Target, a putative DNA-binding WGR domain protein from Nonomuraea: MQTKAMGMELTFTDDKSNKFYRVIIVRGAVIVLFGPNNGRSRGQAKVHPYPQANANALINAARDLATAKERKGYTISRDLVTFLVESVDVLSCTDGDKDRKDAAITRIVTQFLDASTSAGTSPAGTTPAA

Starting design, a 69-residue minibinder: SERYRRARSRYSDRDVRLVVRYKRGEVPYEDLTLGERWVVHYLIAFDPDFSDEAVEEFARREREEAAAQ

A model of the two together, with the target as the first chain:
């Protein structure tokens, strides 16, 4: 029913731009979301399906996507967090229902943001002294 | 063990050594690059074959191989 997901957000901000880039690993796909960093937008989504992918292929794809943005001047704004999502098999299908796929992406990014906000109040594993 | 062999077959030596060093406290999280953070989080959180027992086995085998050289 539920599976693990993991994601990171990077932002690029200068005097002309304020935009985000989110990379999320789910079973069978890497999801990228990007758009204006205005607190309201899910952003435009791009799904990279990996129906035969093993752990190595998923992590290499996500790492490479995020690292490429870092080289362009993006910085981490939400560090990696692990969270649970409902089954996302529709994301592995290229011919799937567009409305169902869009709804799944929106749910996943909402769960990512909720998990990131909860974790971002303190870094995991390095809580305050005493 | 079979977990060790499965984990060993899926990841590069570099990535495995990184996670072992991190779990042993030899590399602080802050020193990891962005790409290294993806690797560490994924292997520790997502891969059941990369258990604490497997990490100890990786470390032990590396010491044994170095001593045999």
């Amino acid at each position: 029913m539920q599976t693990k997901a993991m994601g990171m957000e990077l932002t690029f901000t200068d005097d002309k731009s304020n935009k985000f880039y989110r990379v999320i690993i789910v079973r069978g796909a890497v999801i990228v979301l990007f758009g204006p960093n205005n607190g309201r937008s899910r952003g435009q989504a791009k799904v990279h399906p990996y129906p035969q992918a093993n752990a190595n292929a998923l992590i290499n794809a996500a790492r490479d996507l995020a690292t490429a943005k870092e080289r362009k001047g993006y910085t981490i704004s939400r560090d990696l967090v692990t969270f649970l999502v409902e089954s996302v098999d529709v994301l592995s299908c290229t011919d799937g229902d567009k409305d169902r796929k869009d709804a799944a992406i929106t749910r996943i990014v909402t769960q990512f943001l909720d998990a990131s906000t909860s974790a971002g109040t303190s870094p995991a594993g390095t809580t305050p002294a005493a | 063990s079979e977990r060790y062999r499965r984990a060993r077959s899926r990841y590069s030596d570099r990535d495995v050594r990184l996670v072992v060093r991190y779990k042993r406290g030899e590399v602080p999280y802050e020193d990891l690059t962005l790409g290294e953070r993806w690797v560490v989080h994924y292997l520790i959180a997502f891969d059941p074959d990369f258990s604490d027992e497997a990490v100890e086995e990786f470390a032990r085998r590396e010491r044994e191989e170095a001593a045999a050289q």

The site is a largely hydrophobic surface where the target's strands (M6, M8, I25, I76) and a loop (L80) meet a helix (I59, A62, A66). The charged target residues K4, R63, E70 and D79 border it. The binder lays its third helix across this surface, making nonpolar contacts through L34, W38, V39, H41, Y42 and F46, while its R37 forms a salt bridge with target D79.

All structures and effects on binding are computed, not measured. Every swap is in the binder, and each variant is built on, and compared with, the best design so far.

With L34R+F46A, predicted affinity falls sharply. No reliable binding mode emerges. Binder L34 lay against target M8, A66, E70 and I76, and binder F46 against target K4, A5 and M6, so the swaps probably weaken nonpolar packing at both ends of the helix.

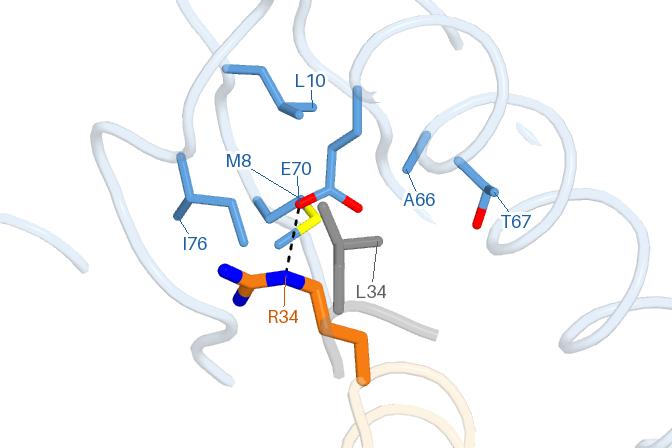
L34R near target M8, A66, E70 and I76, with the old side chain gray, the new one orange and target residues blue. Here and below, any dashes link polar atoms that lie close in one sampled model; the text follows the consensus of the predictions, so the two can differ.

L34H+W38Q+Y42F is expected to hurt badly. The binder can no longer be placed with confidence. Its W38 covered much of the site, including target M6, M8, V23, I25 and I59, and polar replacements for both L34 and W38 may suit this greasy surface poorly.

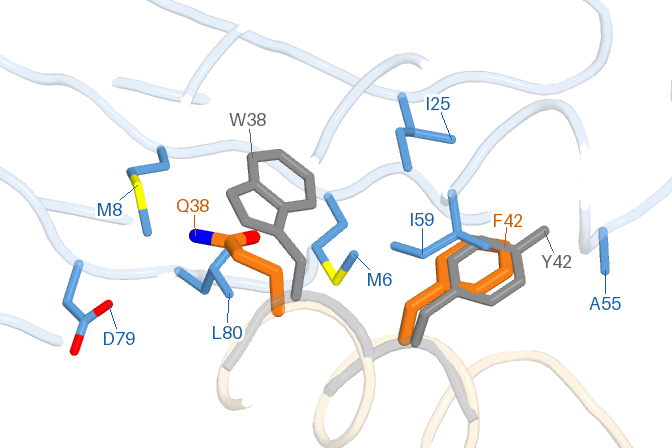
W38Q+Y42F, overlaid on the earlier design's pose, with target M6, M8, I25 and I59.

Predicted affinity falls for H41A+F46S+S51T. Binder A41 still meets target L80 but loses target M6, and binder S46 only grazes target K4. Position 51 has no lasting contact before or after. Binder W38 also loses target I59 and A66, and binder R10 its backbone hydrogen bond to target N56, which suggests a wider loosening.

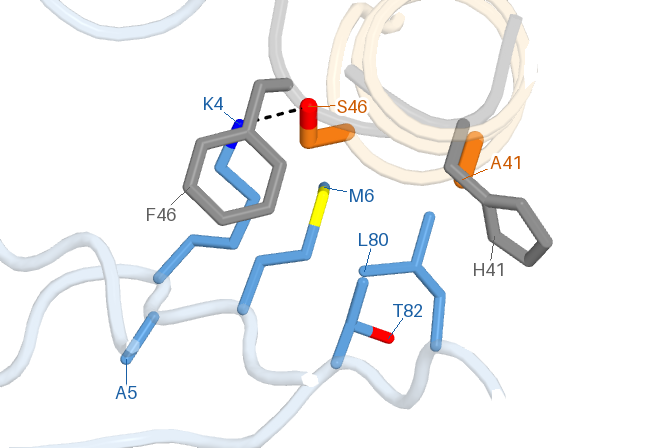
H41A+F46S beside target K4, A5, M6 and L80.

L34F+R37T+Y42F brings a large fall in predicted affinity. The complex has no dependable model. Threonine cannot reproduce the salt bridge from binder R37 to target D79, and a ring at position 34 may crowd target M8 and I76.

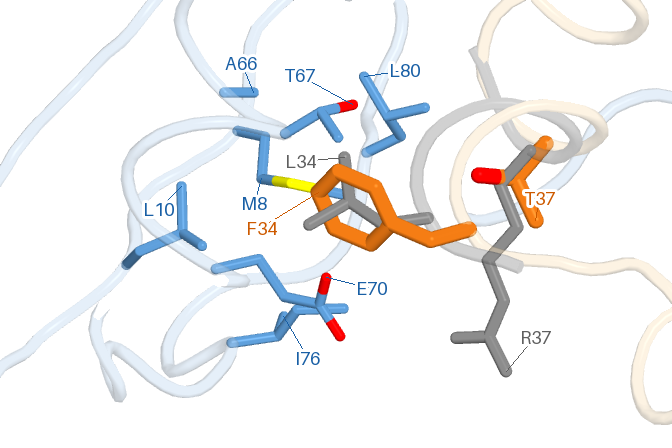
L34F+R37T with target M8, E70, I76 and L80.

Y29N+L34A+W38I is expected to help, and all three swaps are carried forward. Binder N29 preserves the hydrogen bond to target D79. Binder A34 still touches target M8 and I76 and adds a backbone hydrogen bond to target E70, while binder I38 retains only target M8 and A62 from tryptophan's broad footprint. Binder R37 now leans on target I76 and D79, and binder L43 on target I59. Smaller side chains may let the helix settle closer, so burying a large residue is not necessarily the best way to cover a site.

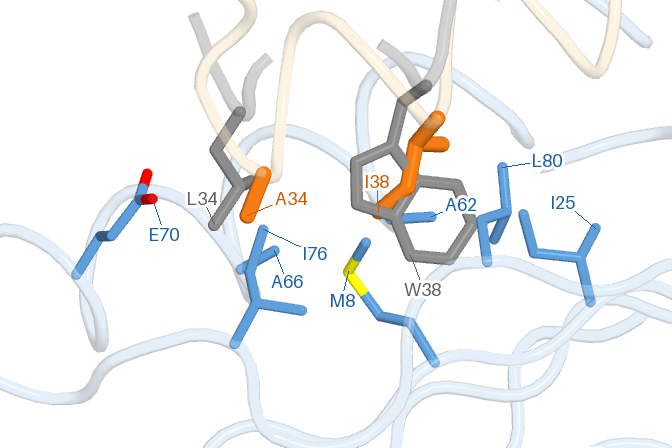
L34A+W38I among target M8, I25, A62, E70 and I76.

For D13E+V39L+Y42Q, predicted affinity rises, making this the best design so far. Binder Q42 keeps tyrosine's contacts with target M6, I25 and I59, presumably through its methylene groups. Binder L39 rests on target R63, and binder E13 makes no stable contact. Binder I38 trades target M8 for target I25 and R63, while binder L43 draws back from target I59. The helix may sit better, but the contacts do not single out a cause.

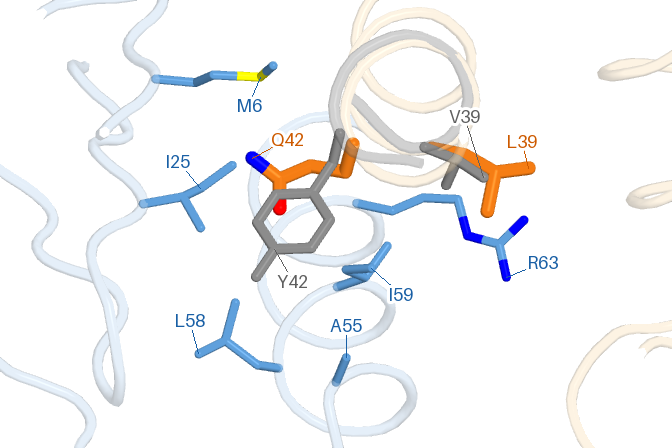
V39L+Y42Q with target M6, I25, I59 and R63.

L39A+L43R is expected to hurt. Binder A39 still reaches target R63, and binder R43 gains packing with target I59 and a hydrogen bond to target N60. However, the new arginine also sits near the positive charge of target R63, and repulsion may outweigh those gains. Binder I38 also shifts from target I25 and R63 back to target M8.

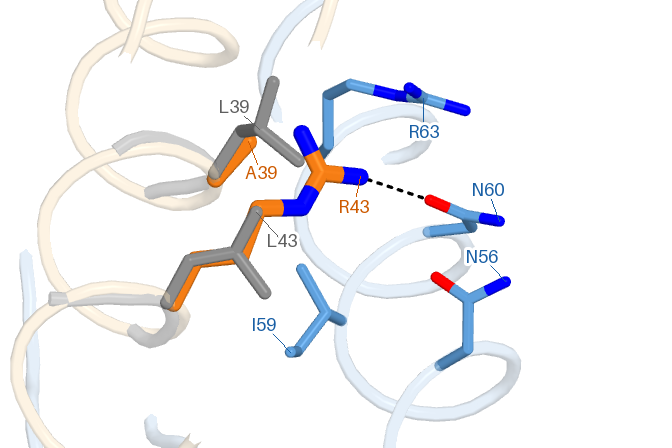
L39A+L43R near target I59, N60 and R63.

D15T+R37K+F46Y leaves predicted affinity about level and is not adopted. Binder K37 keeps arginine's contacts, including the salt bridge to target D79, suggesting that either long, positive side chain serves. The salt bridge from binder D15 to target R63 disappears without evident net cost, and binder Y46 only brushes target K4 and M6.

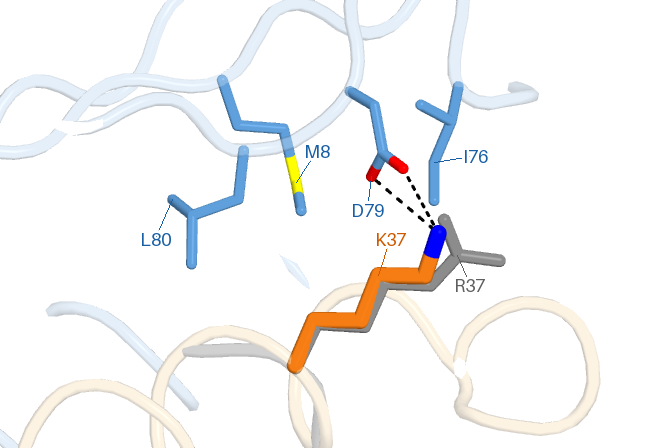
R37K beside target M8, I76, D79 and L80.

Predicted affinity falls steeply with A34V+I38M+L43Y. No convincing complex is modelled. The swaps add branching, length and a ring along one helix, which may undo its close fit, including the approach of binder A34 to target M8, I76 and E70.

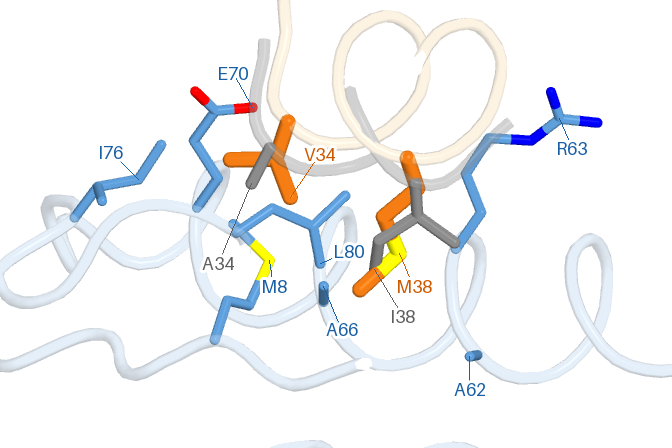
A34V+I38M with target M8, A62, E70 and I76.

G35E+H41Y is expected to hurt greatly. The binder's placement becomes uncertain. Its G35 lay just within reach of target R63, A66, T67 and E70, so glutamate may lack room there and meet a like charge. Tyrosine may also fit less well than histidine against target M6 and L80.

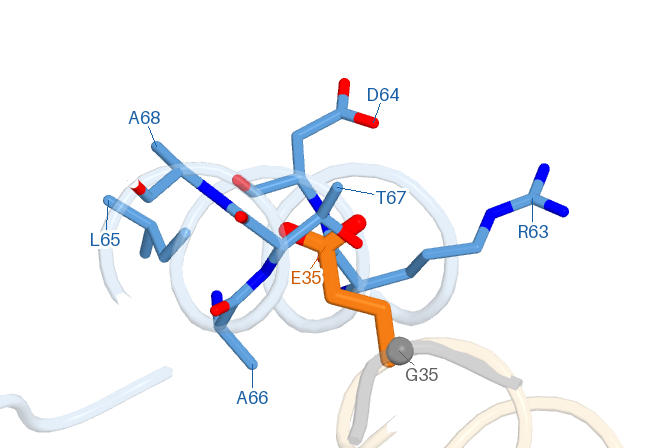
G35E, overlaid on the earlier design's pose, with target R63, D64, A66 and T67.

With I38L+Q42L+F46N, predicted affinity is essentially unchanged, and the best design so far stands. Binder L38 moves onto target M8 and L80, binder L42 keeps target M6, I25 and I59, and binder L43 gains target I59. Binder N46 lets go of target K4, a contact that seems either dispensable or compensated here.

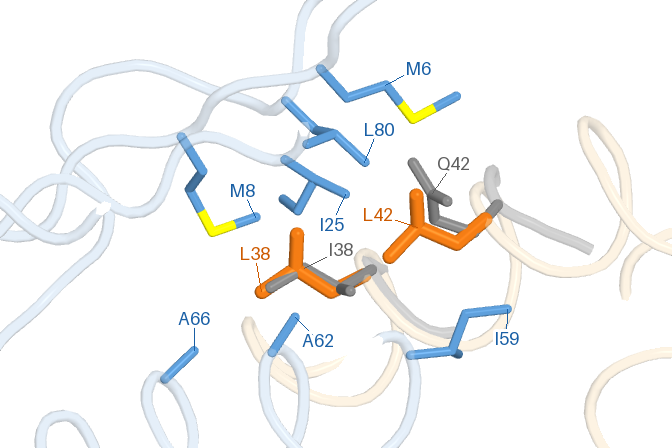
I38L+Q42L among target M6, M8, I25, I59 and L80.

R10F+H41F+Q42I makes predicted affinity fall a long way. Binder F10 gains contact with target N56 and a backbone hydrogen bond to target N60, and binder Y11 hydrogen-bonds to target N56. Against this, binder F41 loses target M6, binder N29 its bond to target D79, and binder I38 its contact with target I25. Disturbance of the main site apparently outweighs the gains at its edge.

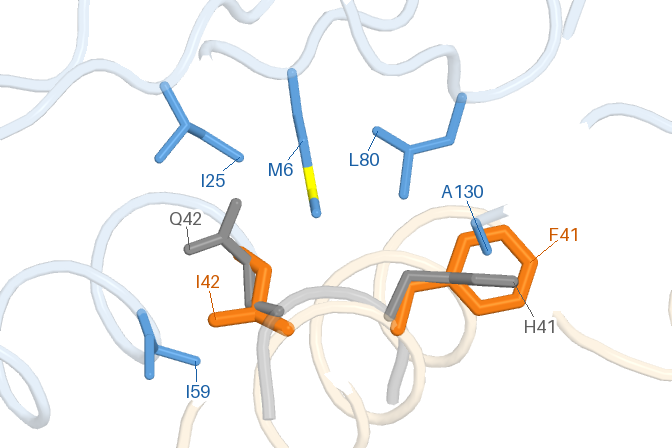
H41F+Q42I with target M6, I25, I59 and L80.

R10H+A34M+F46Q is expected to hurt severely. Binder H10 and Y11 engage target N56, and binder M34 extends to target L10, A66, D79 and L80. Yet binder R37 loses target M8, binder I38 and Q42 both lose target I25, and binder Q46 has no lasting partner. Methionine may prop the helix away from the strands, gaining contacts at its neighbours' expense.

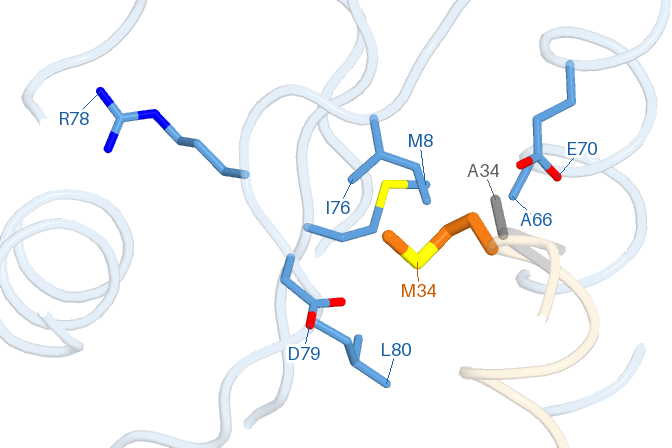
A34M among target M8, A66, E70, I76, D79 and L80.

A34T+Q42I produces a large fall in predicted affinity. Binder T34 hydrogen-bonds to target E70 but loses target I76, while binder I42 adds target A55 and L58. Despite further packing gains nearby, binder R37 comes off target M8 and I76, and binder D15 loses its salt bridge. Both new side chains branch next to the backbone and may shift the helix, which would fit the earlier tolerance of leucine at position 42.

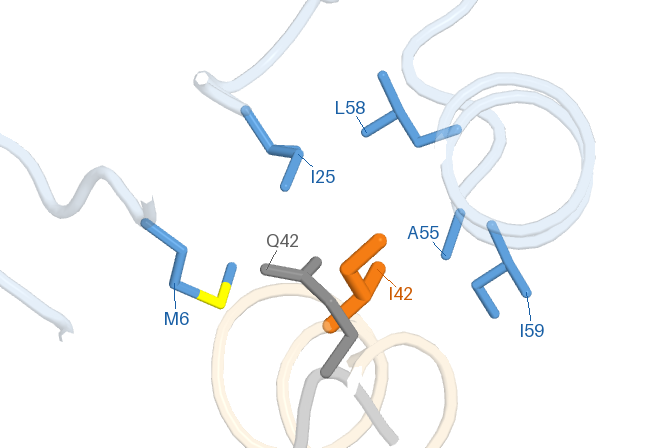
Q42I with target M6, I25, A55, L58 and I59.

For A34P+G35K+R37Y, predicted affinity falls drastically. No trustworthy arrangement of the two chains is found. Proline constrains the backbone near target E70, lysine adds bulk where glycine faced the target's helix, and tyrosine removes the charge paired with target D79. Any of these could contribute.

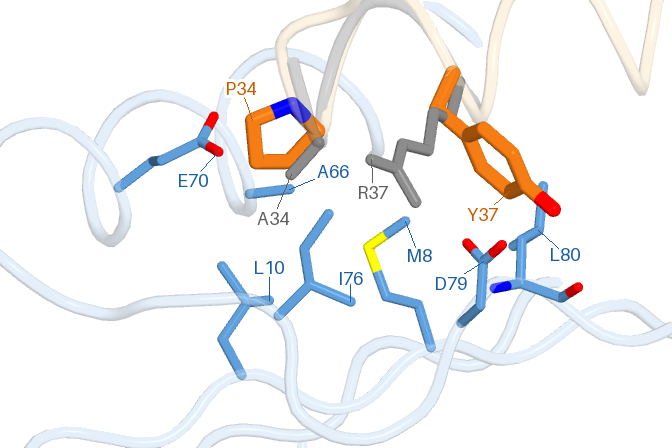
A34P+R37Y, overlaid on the earlier design's pose, with target M8, E70, I76 and D79.

R37L+H41F+L43F is expected to hurt a great deal. The modelled binder has no well-defined position. Although all three swaps offer hydrophobic surface, it apparently cannot replace the salt bridge to target D79 or the fit of binder H41 against target M6 and L80.

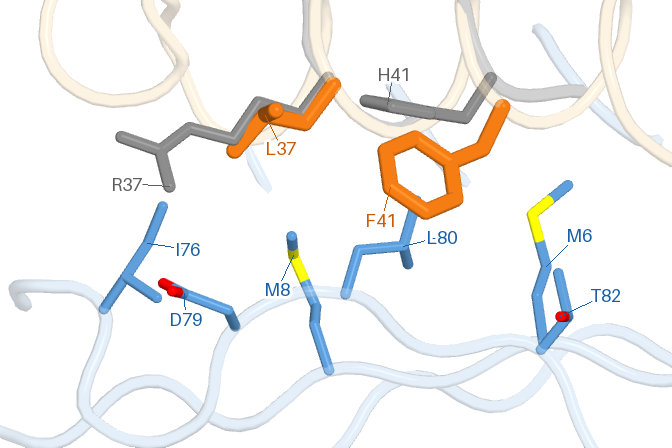
R37L+H41F beside target M6, M8, I76, D79 and L80.

Predicted affinity falls sharply with A34F+R37M. Again the complex cannot be modelled reliably. Phenylalanine is probably too large for the space alanine occupied, and methionine offers a long flexible chain but no charge for target D79.

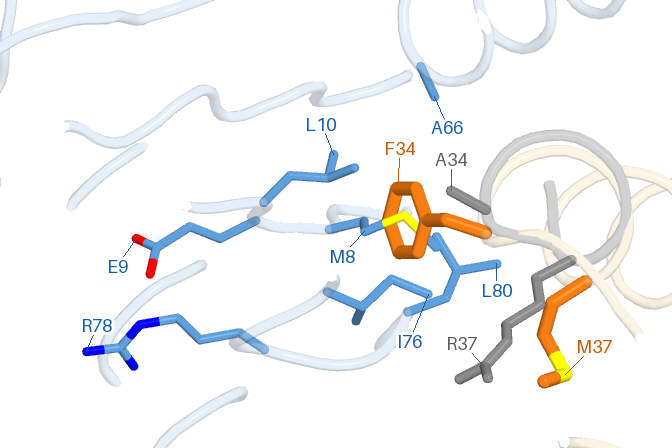
A34F+R37M, overlaid on the earlier design's pose, with target M8, L10, A66 and I76.

With R10W+F58Y, predicted affinity rises, and both swaps are kept. Where binder R10 only skimmed target N56, the tryptophan lies against target N54, N56 and A57 and makes a backbone hydrogen bond to target N60. Binder Y11 gains a hydrogen bond to target N56, and binder I38 regains target M8. Binder position 58 has no stable target contact before or after, so W10 is the likelier cause, though it is not tested alone. Unlike the variants containing R10F or R10H, this one extends the interface without sacrificing existing contacts.

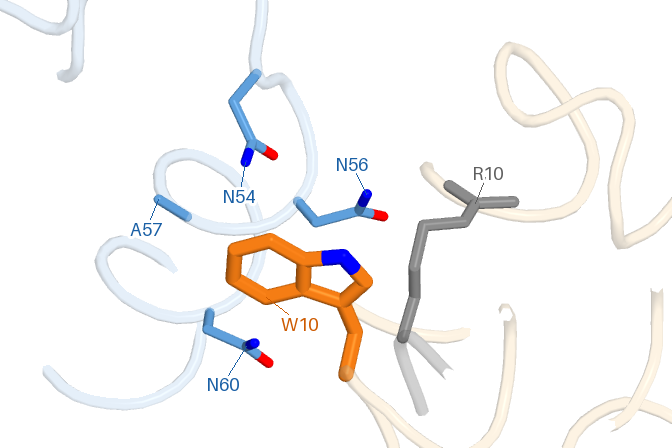
R10W with target N54, N56, A57 and N60.

The best design overall carries R10W+D13E+Y29N+L34A+W38I+V39L+Y42Q+F58Y. Its predicted affinity is far above that of the starting design, and its interface is modelled with confidence.

Final design: SERYRRARSWYSERDVRLVVRYKRGEVPNEDLTAGERILVHQLIAFDPDFSDEAVEEYARREREEAAAQ

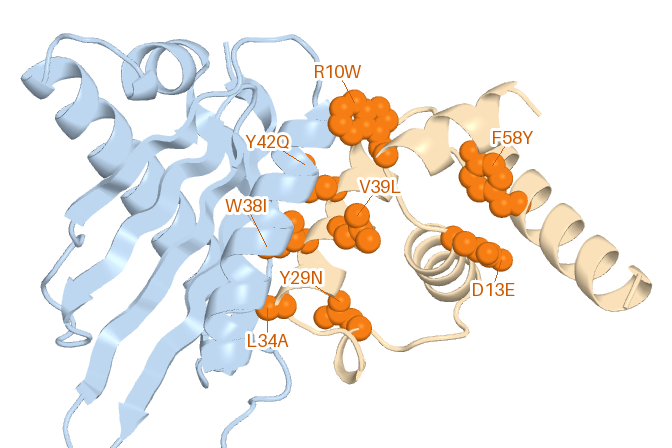
The whole final complex, with the target pale blue, the binder pale orange and side chains that differ from the start as orange spheres.

The predictions favor a binder helix seated closely on the target's hydrophobic surface, although each preference is inferred from swaps made in combination. At binder positions 34 and 35 they favor alanine and glycine, near target E70. Position 37 suits a long positive side chain, arginine or lysine, that lies across target M8 and I76 and pairs with target D79. Position 38 suits a medium aliphatic residue, isoleucine or leucine. Histidine is favored at 41, against target M6 and L80, and glutamine or leucine at 42, against target M6, I25 and I59. At the edges, the predictions favor tryptophan at binder position 10, beside target N56, and a hydrogen bond from binder position 29 to target D79, while binder position 46 tolerates some variety.

The predictions disfavor enlarging binder residues 34 or 35, removing the charge at 37, replacing H41, placing isoleucine at 42, and putting an aromatic ring at 43 or a positive charge there beside target R63. Added contacts are expected to help mainly when they leave the central helix well seated.